Side-chain choices in a minibinder for a DNA alkylation repair protein

A site crowded with arginine and lysine, yet interrupted by acidic and aromatic residues, poses a chemical problem: a binder must accommodate charges that favor water alongside surfaces that favor burial. Here that site belongs to a DNA alkylation repair protein from a Dehalococcoidia bacterium, and the binder has three helices and 64 residues.

Target sequence: MSIEAIAAEIERELRAQGNPRVGLGQKADREKHIPDPPGPRIKLEYLGARVPVVRSTTKAALRAHPVKERGELVALAERLWDAGVYDLRLAAIDALRVRIELLEAGDLETLERFVREAQTWALLDTLSISVLGPLVERYPQLVATLDRWAEDEDFWVRRQAMLSLLPALRRGGGDFERFAGYADTMLEEREFFIRKVIGWVLREVSKKRPELVVEWLAPRTGRASGVTFREAVKYLPAEEKARLTAAFREGRPA

Starting binder: YTEEEELMLELYRLFKDLEYIVSNSGNLELEELFEKIEKVHDKVMAGTKKSDFAEELEFYLSFF

All structures and outcomes here are computed, and none is a laboratory measurement. Each mutant is compared with the parent sequence, the best binder up to that point. Mutations are always in the binder.

What follows from L to M at position 28 and E to Q at position 56?

Prediction: The mutant is expected to bind more weakly and is set aside. M28, in helix 2, still touches target F248. Q56, in helix 3, keeps the hydrogen bond to the backbone of target V51 but trades contact with R50 for P52. Removing a negative charge near that arginine may be costly, although the mutations are not tested separately.

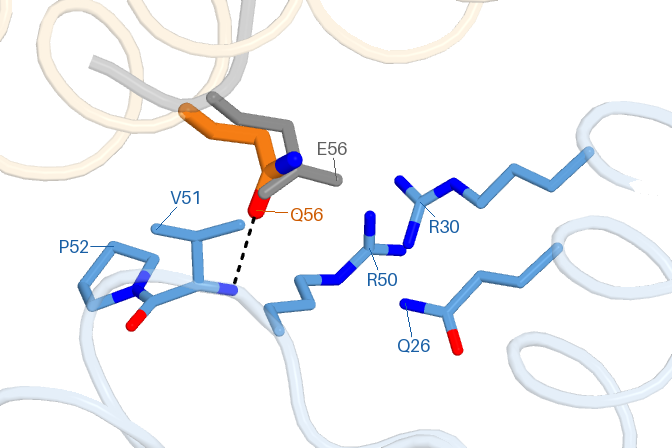
E to Q at position 56, with the old side chain gray, the new one orange and target residues, including R50, V51 and P52, blue. These views use one predicted model apiece and draw its polar contacts as dashes; the description keeps to bonds found in a majority of the models.

How does Y to M at position 20 fare with E to D at position 56?

Prediction: Modelled binding is about the same, so the parent sequence stays. M20, in helix 1, keeps tyrosine's contacts with target H33 and F192 and adds F193. D56 retains the hydrogen bond to target V51 and forms a salt bridge with R50. Both replacements seem to preserve the useful chemistry.

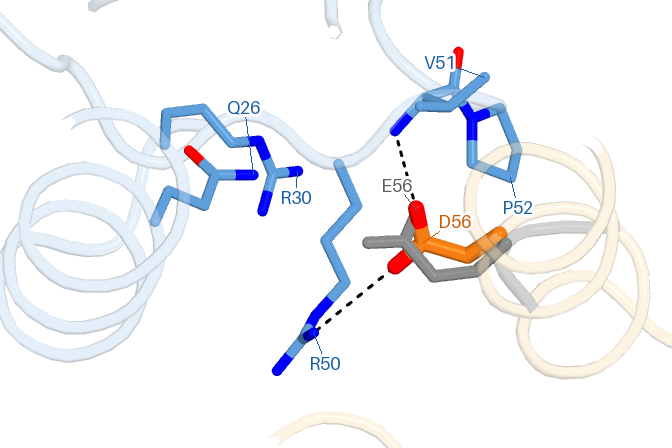
E to D at position 56, beside target R50, V51 and P52.

What happens with Y to E at position 60 and S to E at position 62?

Prediction: This mutant is predicted to bind more tightly and becomes the parent sequence. In helix 3, E60 replaces tyrosine's hydrogen bond to target R30 with a salt bridge, despite the nearby acid D29. Where S62 only grazes target W200, E62 pairs with R170. Binder K16 also exchanges an unfavorable neighbor, target K196, for a salt bridge with D29. Better charge matching probably explains the joint gain.

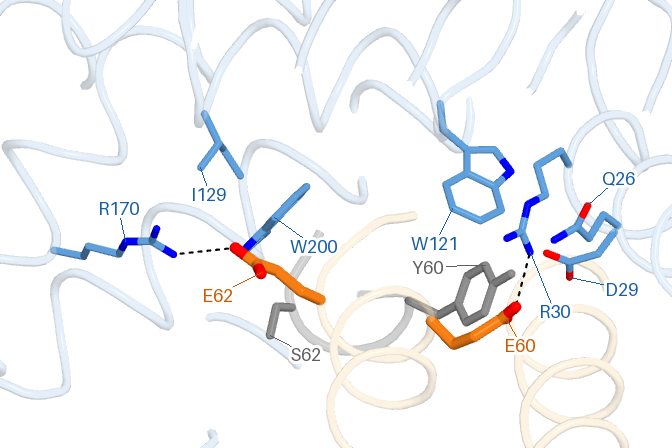
Y to E at position 60 and S to E at position 62, with target D29, R30, R170 and W200.

What does E to H at position 31 do?

Prediction: The computed binding is weaker, and E31 stays. Either residue rests against target G226 from helix 2, but glutamate's salt bridge with target R230 becomes a hydrogen bond. Histidine, usually neutral, is probably a poorer partner for arginine.

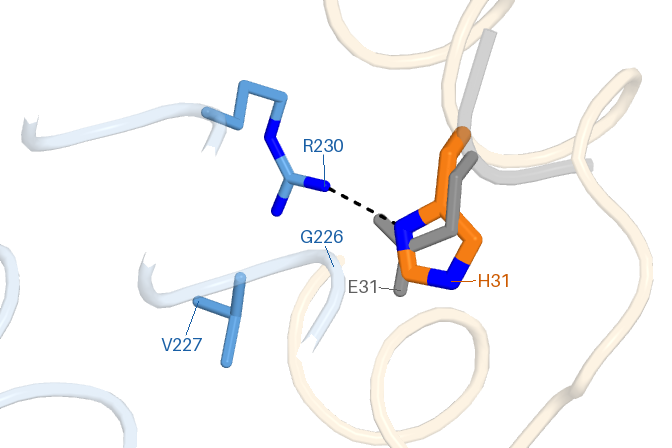
E to H at position 31, near target G226, V227 and R230.

What about E to L at position 19 together with E to D at position 56?

Prediction: The pair is predicted to bind far more weakly and is dropped. L19, in helix 1, still touches target F192 but cannot make glutamate's salt bridges with K196 and R230. D56 pairs with target R50 but this time loses the hydrogen bond to V51. Since D56 is tolerated in an earlier mutant, suspicion falls on position 19, without proof.

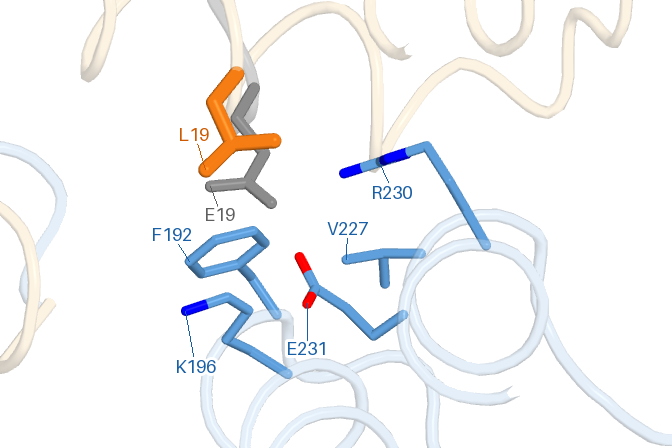
E to L at position 19, among target F192, K196 and R230.

How does the binder respond to M to K at position 8 and T to V at position 48?

Prediction: It is expected to bind more tightly, and both mutations are carried forward. Neither position 8, in helix 1, nor position 48, in a loop, makes lasting contact with the target before or after. The contacts do not explain this gain.

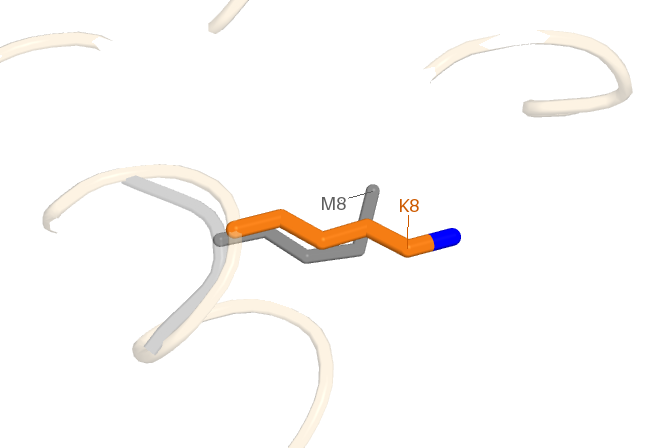
M to K at position 8, with no target residue near enough to draw.

What comes of D to G at position 42 and F to V at position 59?

Prediction: Weaker binding is predicted, so neither is kept. Glycine removes a salt bridge with target K234 and may loosen helix 2. In helix 3, valine still touches target V51 and A122 but misses R30 and L90, which the larger ring reaches. Either loss could be responsible.

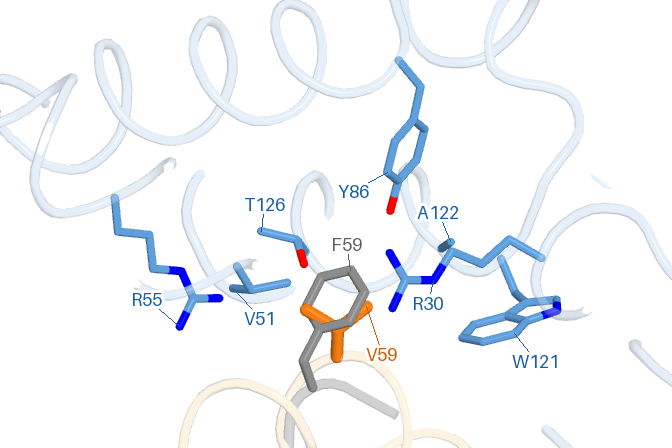
F to V at position 59, with target R30, V51 and A122.

What is the effect of Y to D at position 1?

Prediction: The mutant is modelled as binding more weakly, and Y1 remains. The terminal tyrosine lies against target R50, whereas aspartate finds no consistent partner. An added negative charge apparently does not make up for the ring's contact.

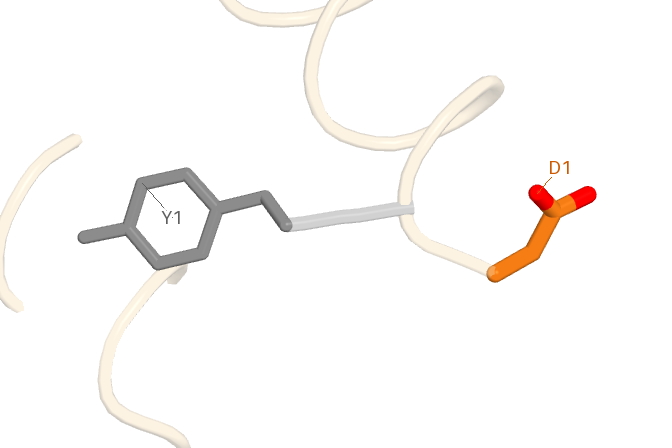
Y to D at position 1, with the old binder overlaid on the new pose and no target residue in drawing range.

How does D to L at position 52 compare?

Prediction: The leucine mutant is expected to bind more weakly and is discarded. Both side chains touch target P52 from helix 3, so that contact explains little. Binder E56 no longer rests against target R50, which suggests an indirect cost.

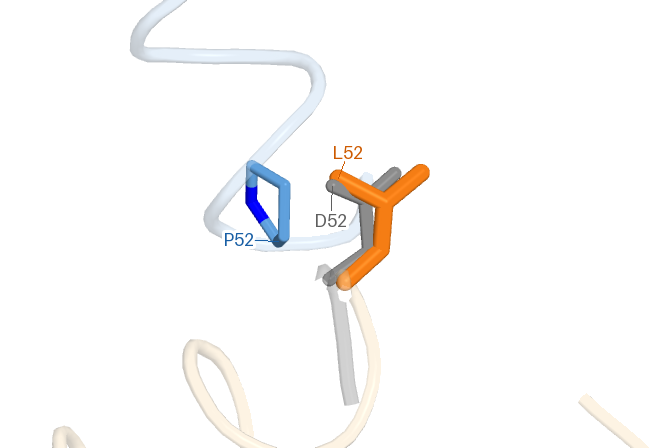
D to L at position 52, next to target P52.

What results from R to Y at position 13 and S to D at position 23?

Prediction: Computed binding weakens, leaving the parent sequence in place. In helix 1, Y13 keeps the contact with target D29. D23 stays against target F192 and V227 but swaps serine's hydrogen bonding to R195 for a salt bridge. The new charge may be costly to shield from water, or the loss of binder R13 may matter.

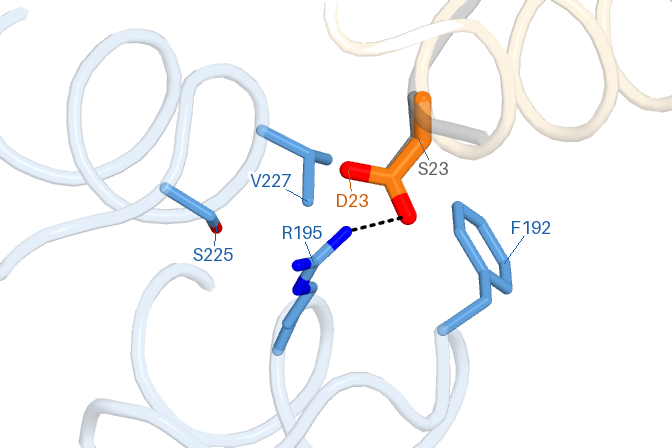
S to D at position 23, with target F192, R195 and V227.

What does Y to V at position 12 bring?

Prediction: The mutant is predicted to bind more tightly and takes over as the parent sequence. Neither residue at this helix 1 position steadily touches the target. Elsewhere, binder R13 gains a hydrogen bond to the backbone of target G25 and binder L28 reaches target R249, while binder E31 loses its salt bridge with target R230. The smaller side chain may let the binder settle differently.

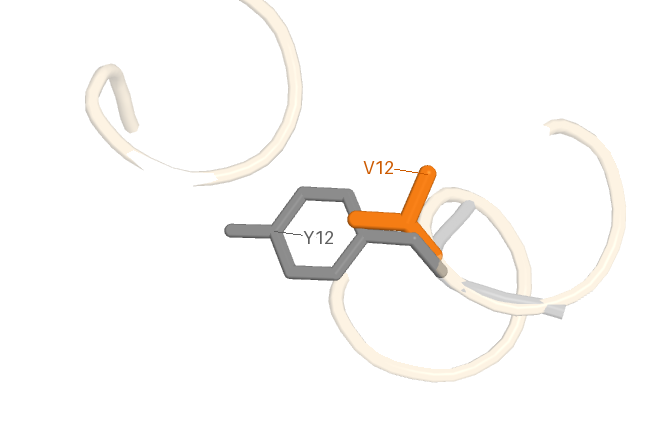
Y to V at position 12, with no target residue close enough to show.

How does Y to F at position 20 turn out?

Prediction: Expected binding is essentially unchanged, and Y20 stays. Phenylalanine meets target H33 and F192 just as tyrosine does. Together with the earlier methionine mutant, this suggests that nonpolar bulk suffices without the hydroxyl.

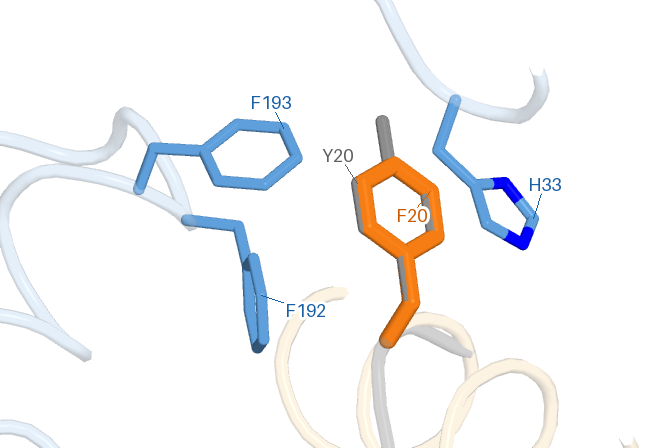
Y to F at position 20, beside target H33, F192 and F193.

What if L to I at position 18 accompanies L to P at position 28?

Prediction: The mutant is predicted to bind about as tightly as the parent sequence, which is retained. Position 18, in helix 1, has no regular target partner either way. P28 gives up leucine's contacts with target F248 and R249, so these appear to contribute little.

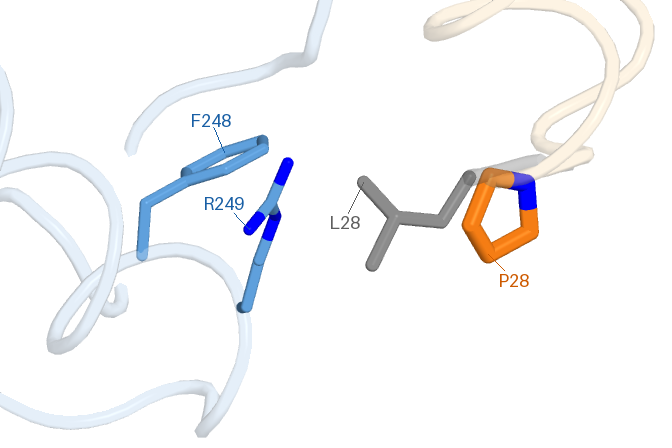
L to P at position 28, with target F248 and R249.

Where do E to R at position 38 and E to K at position 56 lead?

Prediction: Far weaker binding is computed, and both mutations are dropped. In helix 2, salt bridges with target R230 and K234 give way to a positive charge beside those same residues. K56 loses the salt bridge with target R50 and the hydrogen bond to V51, touching P52 instead. Charge reversal at these basic patches is the likely cause, though each mutation's share is unknown.

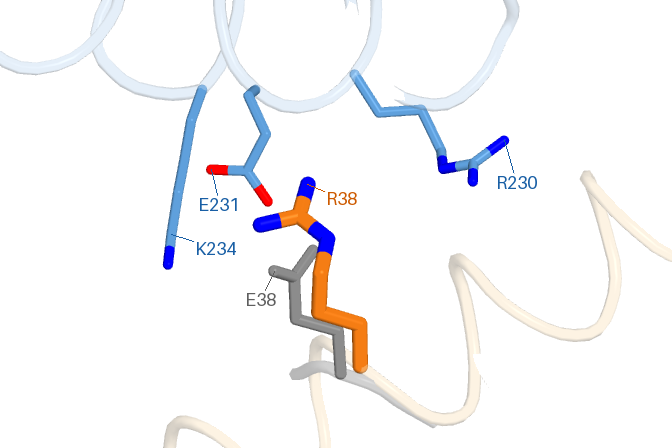
E to R at position 38, near target R230, E231 and K234.

What follows from S to M at position 23 and E to I at position 62?

Prediction: This combination is expected to bind more weakly and is not kept. M23 adds contact with target R230 but loses the backbone hydrogen bond to R195. I62 lies against target I129 and W200 instead of pairing with R170. The added nonpolar contact seems not to repay the lost polar interactions.

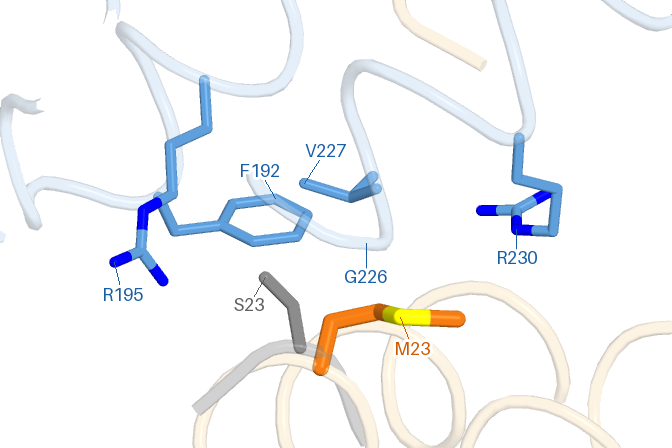
S to M at position 23, among target F192, R195, V227 and R230.

How does F to D at position 34 fare alongside F to W at position 64?

Prediction: The mutant is predicted to bind far more weakly and is set aside. It cannot be placed reliably on the target, so its contacts are unknown. In the parent sequence, F34 in helix 2 leans on target R230, while terminal F64 nestles against target W121, F192 and F193 and hydrogen-bonds through its backbone to D125 and R159. Aspartate may disrupt packing, tryptophan may be too large, or both.

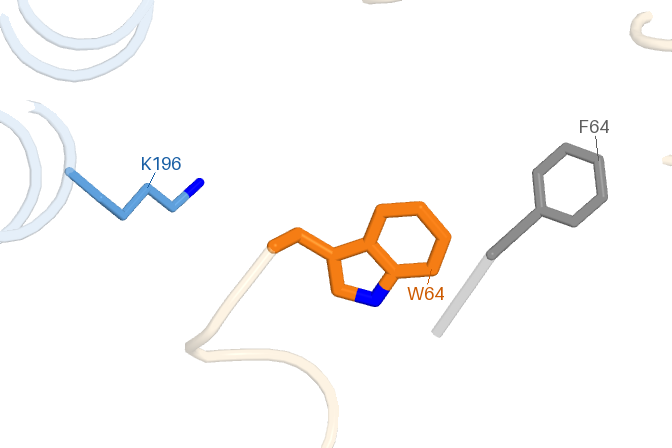
F to W at position 64, with target K196 and the old binder overlaid on the new pose.

The best design overall combines M to K at position 8, Y to V at position 12, T to V at position 48, Y to E at position 60 and S to E at position 62. It is predicted to bind far more tightly than the starting binder, with a confidently modelled interface.

Final binder: YTEEEELKLELVRLFKDLEYIVSNSGNLELEELFEKIEKVHDKVMAGVKKSDFAEELEFELEFF

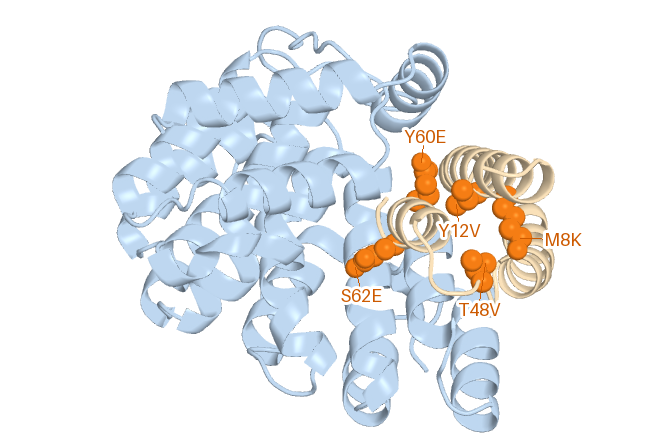
The final complex, with the target pale blue, the binder pale orange and side chains that differ from the start as orange spheres.

For this target, the predictions favor acidic side chains with definite basic partners: binder E19 with target K196 and R230, binder E38 with target R230 and K234, an acid at position 56 with target R50, and glutamates at positions 60 and 62 with target R30 and R170. Much of this evidence comes from paired mutations, so individual contributions remain uncertain.

They also favor keeping the binder's aromatic contacts: Y1 against target R50, F59 near target V51 and L90, and probably F34 and F64. Binder F63 sits against target W121 and W200 but is untested. Serine is preferred at position 23, glutamate at 31 and aspartate at 52, while positions 20 and 28 look tolerant. Residues outside the interface can matter too, as binder V12 shows. The predictions discourage reversing or removing paired charges, exchanging them for hydrophobic bulk, and adding acids indiscriminately because the target site is basic.